Binder variants against a Peptidase M15C domain-containing protein from Mucilaginibacter

A proline flanked by threonine and tyrosine sits in the middle of the target site, a surface made mostly of loops on a Peptidase M15C domain-containing protein from Mucilaginibacter. The binder is a 73-residue minibinder. All structures and outcomes here are model predictions, and experiments might show otherwise.

Target sequence: MNTPNGYQEINALFGNPANPDGSENKAWVHAHIQLVKPPAGWKLYYQGDSGSLTPYPGLQMHVLLAPVFTTVMNEIWAYVAGQLKNPGDDDVRAWLHQYRLDITAGCFNFRPSSGDHTKLSLHSYGIAIDWDPLHNPHKKPLTKTLPDWWYAIWQKHGFSDGRHFKTPDPMHVQFATGA

Starting design: MTPQEKYEKAMKLLKEKGVDAEDYYDEIVELYEKYGFDFPAKMSEEEFKKFLKSLAKKYGVSEEDAQEVVDSL

Predicted complex (target, then binder):
């Protein structure tokens, strides 16, 4: 599956989540968005505005993204395991947790783009994922990011990230360019 | 409070009682499997309170502290 560039290619590959009047197409959502669990070993968390963590054991995601998401998550796991001497799963999870690489704010969310309210957010397609927004805020200037090696793994598998957006969005990875 | 807000508050209060989210992670996976990703909205208030008391007991929170968490929701 090749990374689409721009909304025409995105719609052609993933379908269109909006009705002609701009509202959410619930039939499309039912057909294409599924709960995707991370690979074995991973534990994911959501962090609300209060700072509290809650288990977040699955992402509402476009069905076509599930295999590539799983591949990326396995490669991040392997990278972290390679940083440790003879790790068990608990050791890898502890490292991921220490570096906040296990905090997600989700994938599917039907809404307009923050940068252009006439266009859909790629979260509307279930092809964008936010990671640790509290420490990687969507604002100018770009001051905090996740690690470069983390972005490189996503990019290797056809994702792009929001560090280059007009208003930088370092939490954001997406399986598209030009949107 | 919405069901999601009650859930988040309950998890915060359990953390203050010494129970980390990692401790009960698998129990939450079971709720996702049974009710779906919006499980707080799909569980009855009674079911959720019983679930919280069972977690508190399993992870060493006193019955009095567990009831305090439940009563605050």
């Amino acid at each position: 599956m090749n990374t689409p560039n721009g909304y025409q290619e995105i719609n052609a590959l993933f379908g269109n989540p909006a009705n002609p009047d701009g509202s959410e197409n619930k039939a499309w959502v039912h057909a294409h968005i599924q709960l995707v669990k991370p690979p074995a070993g991973w534990k994911l968390y959501y962090q609300g505005d209060s700072g509290s963590l809650t288990p977040y054991p699955g992402l509402q995601m476009h069905v076509l993204l599930a295999p590539v998401f799983t591949t990326v998550m396995n490669e991040i796991w392997a990278y972290v395991a390679g940083q440790l001497k003879n790790p068990g799963d608990d050791d890898v999870r502890a490292w991921l947790h220490q570096y906040r690489l296990d905090i997600t704010a989700g994938c599917f969310n039907f809404r307009p783009s923050s940068g252009d309210h006439t266009k859909l957010s790629l979260h509307s397609y279930g092809i964008a994922i936010d990671w640790d927004p509290l420490h990687n805020p969507h604002k100018k200037p770009l001051t905090k990011t996740l690690p470069d090696w983390w972005y490189a793994i996503w990019q290797k598998h056809g994702f792009s990230d929001g560090r280059h957006f007009k208003t930088p969005d370092p939490m954001h990875v997406q399986f598209a360019t030009g949107a | 409070m919405t069901p999601q807000e009650k859930y988040e508050k309950a998890m915060k209060l359990l953390k203050e009682k010494g129970v980390d989210a990692e401790d009960y992670y698998d129990e939450i996976v079971e709720l996702y499997e049974k009710y779906g990703f919006d499980f707080p909205a799909k569980m009855s208030e009674e079911e959720f309170k019983k679930f919280l008391k069972s977690l508190a007991k399993k992870y060493g929170v006193s019955e009095e502290d567990a009831q305090e968490v439940v009563d605050s929701l």

That proline is target P55. The binder's helix 2 lies across it and nearby P57, while helix 1 meets target S52 and T54. Each trial modifies the working design, the best so far, and is compared with it.

Trial 1 combines Y7N and E8A in helix 1 with the loop swap F37L. Binder Y7 rests on target T54, E8 grazes Y46 and T54, and F37 lies against Q60. The predicted loss is large. No reliable pose emerges, so the cause cannot be traced.

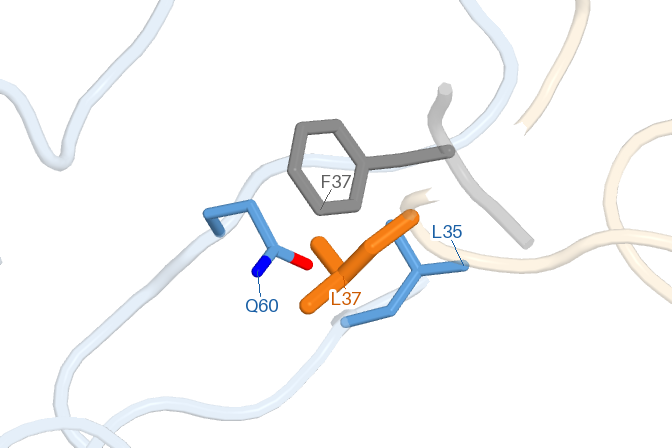
F37L near target L35 and Q60, with the variant overlaid on the earlier pose (old side chain gray, new orange, target residues blue). Each close-up shows one of several predicted models, with close polar atoms joined by dashes; the text goes by what most predictions agree on, which may be fewer bonds.

Trial 2 makes the swap Y25W in helix 2. The tyrosine touches target K43, L44, Y45, P55 and P57 and hydrogen-bonds to the L44 backbone. The swap is predicted to destabilize the complex. Tryptophan keeps most of the packing but loses P57 and the hydrogen bond, suggesting that bulk cannot replace a well-placed hydroxyl.

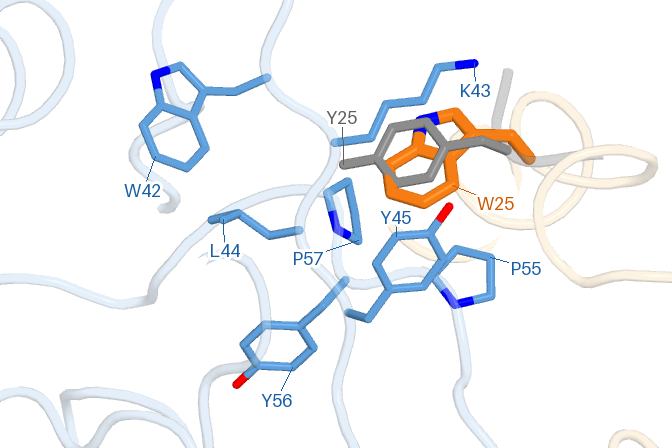
Y25W among target K43, L44, Y45, P55 and P57.

Trial 3 tests E22S in helix 2, where glutamate touches target K43 and forms a salt bridge with R93, close to the like-charged D90. Predicted binding is essentially unchanged, and the working design stays. Serine only brushes K43 and Y45, while binder Y25 trades its P57 contact for a hydrogen bond to the target's Y56 backbone. Relief from repulsion may offset the lost salt bridge.

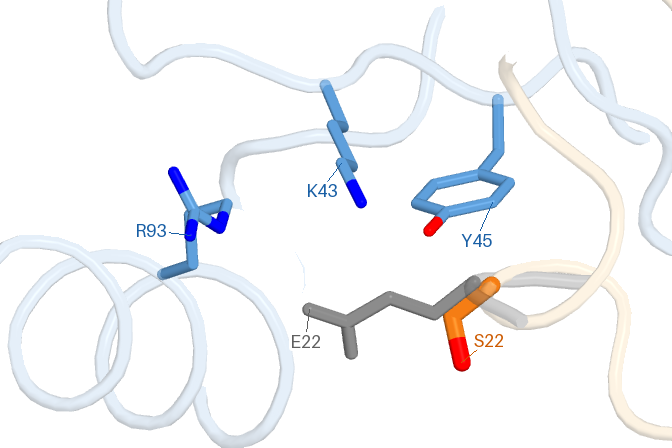
E22S beside target K43, Y45 and R93.

Trial 4 joins E8F, Y24L and F37L. The original residues respectively skim target Y46 and T54, cover P55 and touch Q60. The variant underperforms in silico. Binder F8 packs against Y46 and T54, and L37 adds target I33, Q34 and a backbone hydrogen bond to Q60. However, L24 leaves P55 and binder Y25 loses its packing on L44, so central losses may outweigh peripheral gains.

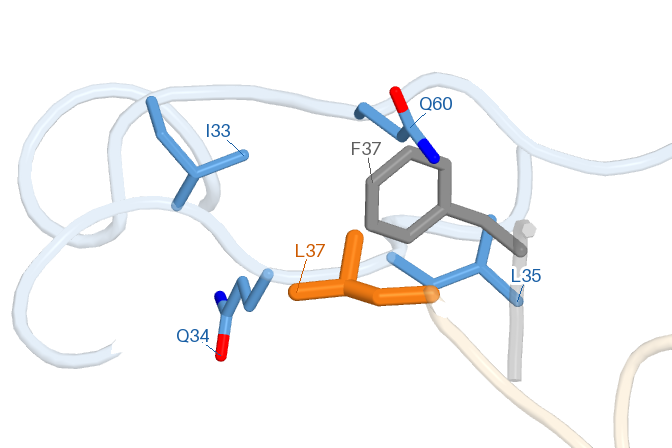
F37L near target I33, Q34, L35 and Q60, with the old binder overlaid on the new pose.

Trial 5 introduces M11F, Y24F and Y32R, at positions touching target T54, P55 and P57 respectively. It is predicted to bind much more weakly. Those contacts all persist, and R32 adds target L35 and Y56, so the contacts do not explain the drop. A charge on this largely nonpolar patch is one possible cost.

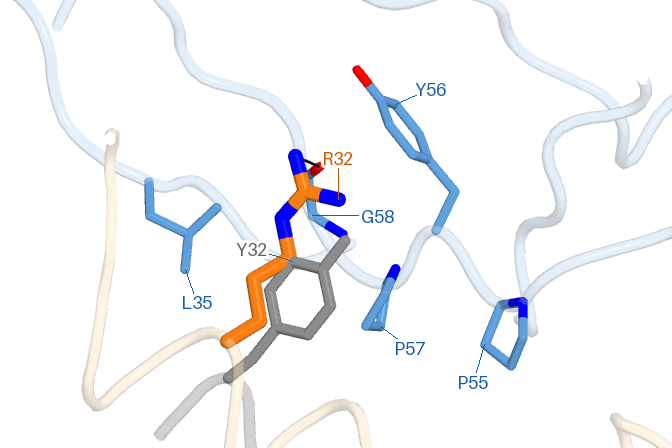
Y32R beside target L35, Y56 and P57.

In trial 6, I28W replaces a helix 2 isoleucine that sits on target P55. The result is a predicted loss. Tryptophan reaches both prolines and hydrogen-bonds to the P55 backbone, but binder Y7 comes off target T54. The large ring may disturb the seating of helix 1.

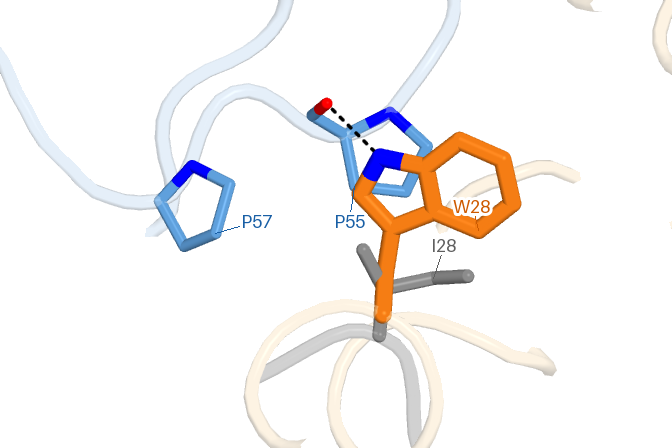
W28, from the swap I28W, with target P55 and P57.

Trial 7 combines I28G, Y32F and F37G, whose original side chains contact target P55, P57 and Q60 respectively. It performs about as well in silico as the working design, which is retained. The glycines scarcely reach the target, while F32 spreads over L35, Y56 and P57. Its broader packing may compensate, or the removed side chains may contribute little.

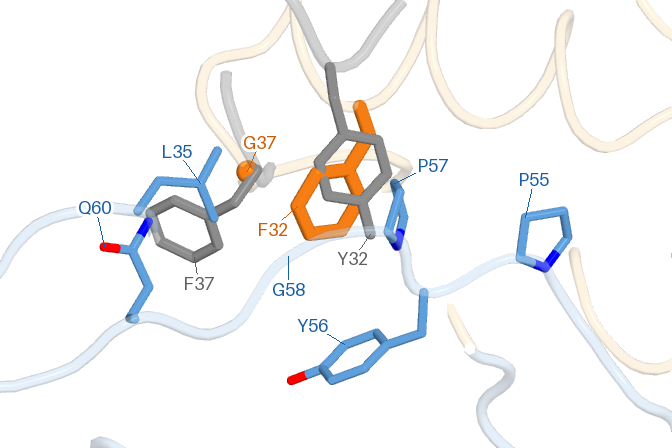
Y32F and F37G near target L35, Y56, P57 and Q60.

Trial 8 groups K12E, Y25W and E33D. Binder K12 touches target S52, Y25 bonds to the L44 backbone, and E33 forms a salt bridge with K37. Together the swaps are predicted to diminish binding sharply. E12 gains a hydrogen bond to S52, but W25 again lacks the L44 bond, and the shorter D33 loses the salt bridge. That may compound the cost of Y25W.

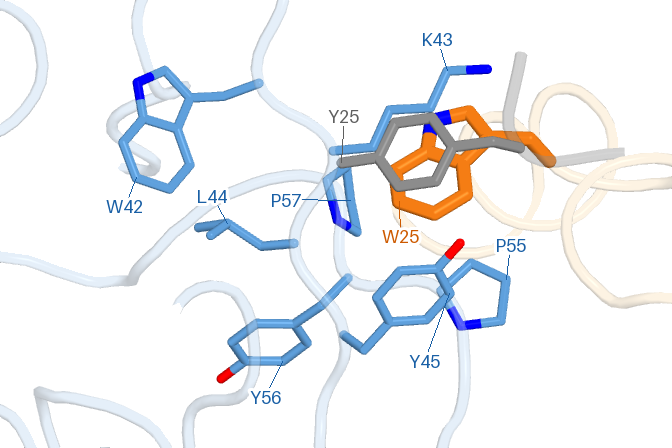
Y25W with target K43, L44, Y45, P55 and P57.

Trial 9 makes Y24R alone, replacing a helix 2 ring that lies on target P55. A large predicted loss follows. Arginine finds no stable contact. Aromatic faces pack well against proline rings, and a flexible, charged chain is probably a poor substitute.

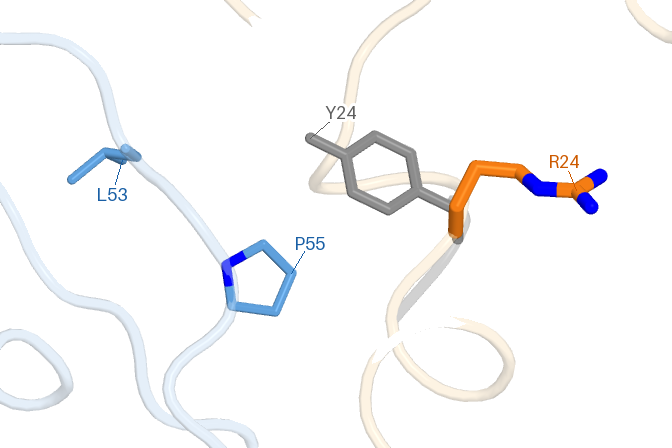
Y24R near target L53 and P55.

Trial 10 brings together K12R, Y24M and Y25F, at positions contacting target S52, P55 and the stretch around L44 respectively. The variant is predicted to bind more weakly. R12 loses contact, M24 hardly reaches P55, and F25 has no hydroxyl for the L44 backbone. The pose shifts, taking binder Y7 and M11 off target T54. Losing either tyrosine could contribute.

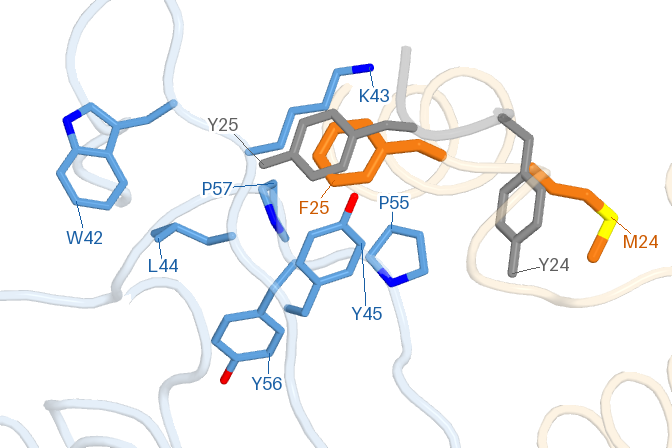
Y25F and Y24M near target K43, L44, Y45, P55 and P57.

Trial 11 comprises E22D, F37E and K42D. Binder E22 pairs with target R93, F37 touches Q60, and the binder's loop residue K42 has no lasting contact. The set is predicted to destabilize the complex. D22 now pairs with target K43 and hydrogen-bonds to Y45, and E37 stays on Q60, but binder Y25 loses its packing on L44. That loss, or the added negative charge, may be responsible.

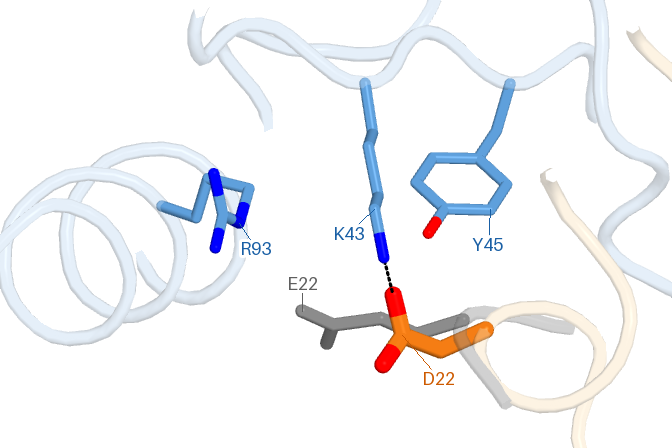
E22D among target K43, Y45 and R93.

Trial 12 applies M11I, Y24W and E33L to residues that meet target T54, P55 and K37 respectively. This variant underperforms badly in silico. It cannot be placed with confidence, so its contacts are unknown, although leucine could not keep the salt bridge.

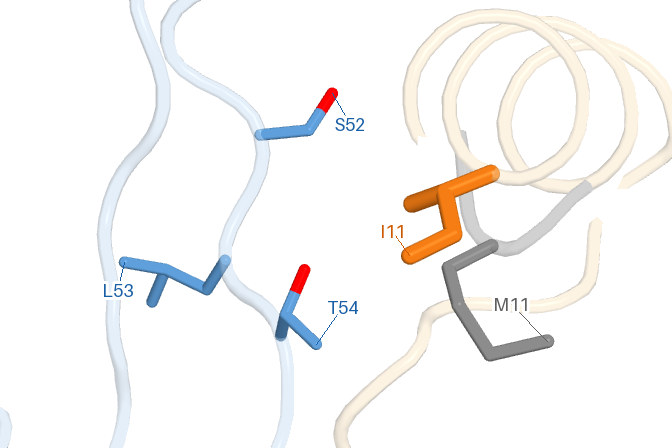
M11I near target S52, L53 and T54.

Trial 13 combines E22S, F37Y and K57L. Binder E22 lies by target K43, D90 and R93, F37 meets Q60, and K57 in helix 3 has no steady target contact. The combination is predicted to boost binding and becomes the working design. S22 lightly touches K43 and Y45, Y37 stays on Q60, and L57 remains off the interface. Since E22S alone was neutral, the gain probably involves the other swaps, but the contacts do not show how.

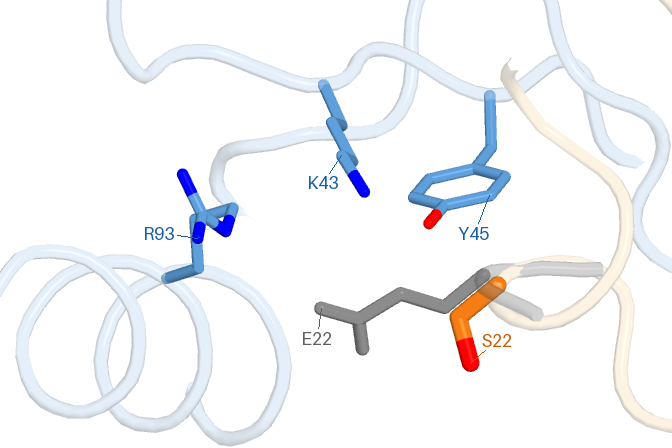
E22S with target K43, Y45 and R93.

Trial 14 makes Y25M, replacing the tyrosine that spans target K43 to Y45 and both prolines. The swap is predicted to destabilize the complex severely. Methionine keeps K43, Y45 and P55 but loses L44 and P57, despite a new salt bridge from binder D26 to target K43. Like tryptophan and phenylalanine, it makes no hydrogen bond to L44, again suggesting that the hydroxyl matters.

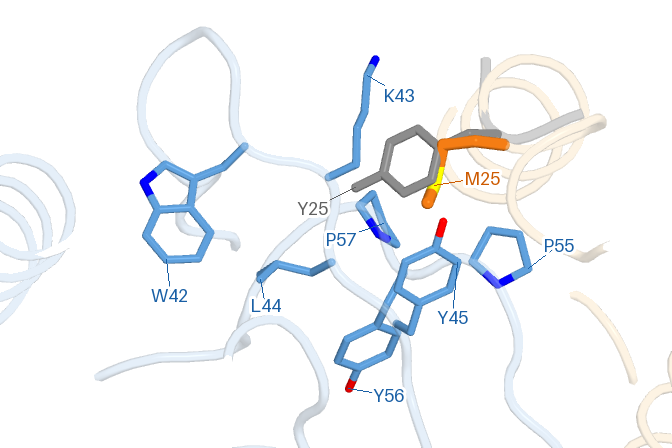
Y25M among target K43, L44, Y45, P55 and P57.

Trial 15 tests P40A, at a binder loop position with no stable target contact. The swap gives a predicted gain and is kept. Alanine also stays off the target, but binder Y7 gains a hydrogen bond to the target's P55 backbone. The effect is presumably indirect, perhaps because a freer loop lets the helices settle.

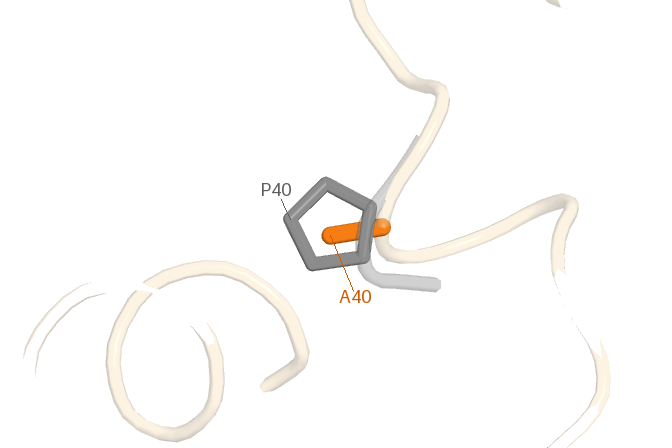
P40A, with no target residue close enough to be drawn.

The best design overall carries E22S, F37Y, K57L and P40A. It far outperforms the start in silico and has a confidently predicted interface.

Final design: MTPQEKYEKAMKLLKEKGVDASDYYDEIVELYEKYGYDFAAKMSEEEFKKFLKSLALKYGVSEEDAQEVVDSL

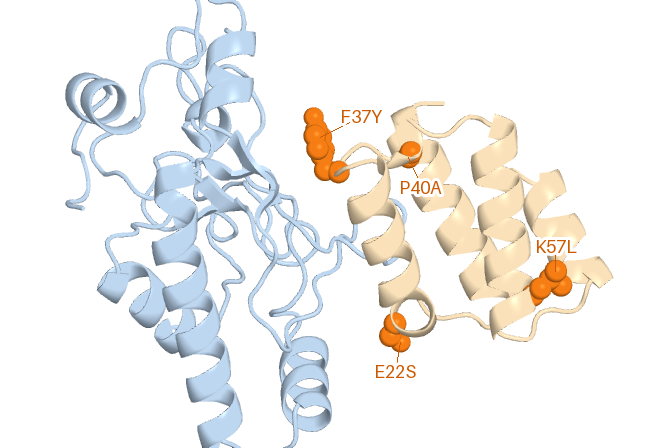
The final complex, with the target pale blue, the binder pale orange and side chains that differ from the start as orange spheres.

The predictions favor a binder that covers the target's prolines with aromatic and nonpolar side chains. Binder position 25 prefers tyrosine, which packs broadly and bonds to the target's L44 backbone, and position 24 prefers tyrosine against P55. Binder A21, I28, V29 and Y32 complete this face. Around it, the favored design keeps Y7 and M11 on target T54, E33 paired with target K37, and Y37 on target Q60, though none of these positions was tested alone. Serine suffices at position 22, and positions off the interface can matter. The predictions argue against replacing Y25, putting arginine at 24 or tryptophan at 28, and gaining peripheral contacts at the expense of central ones.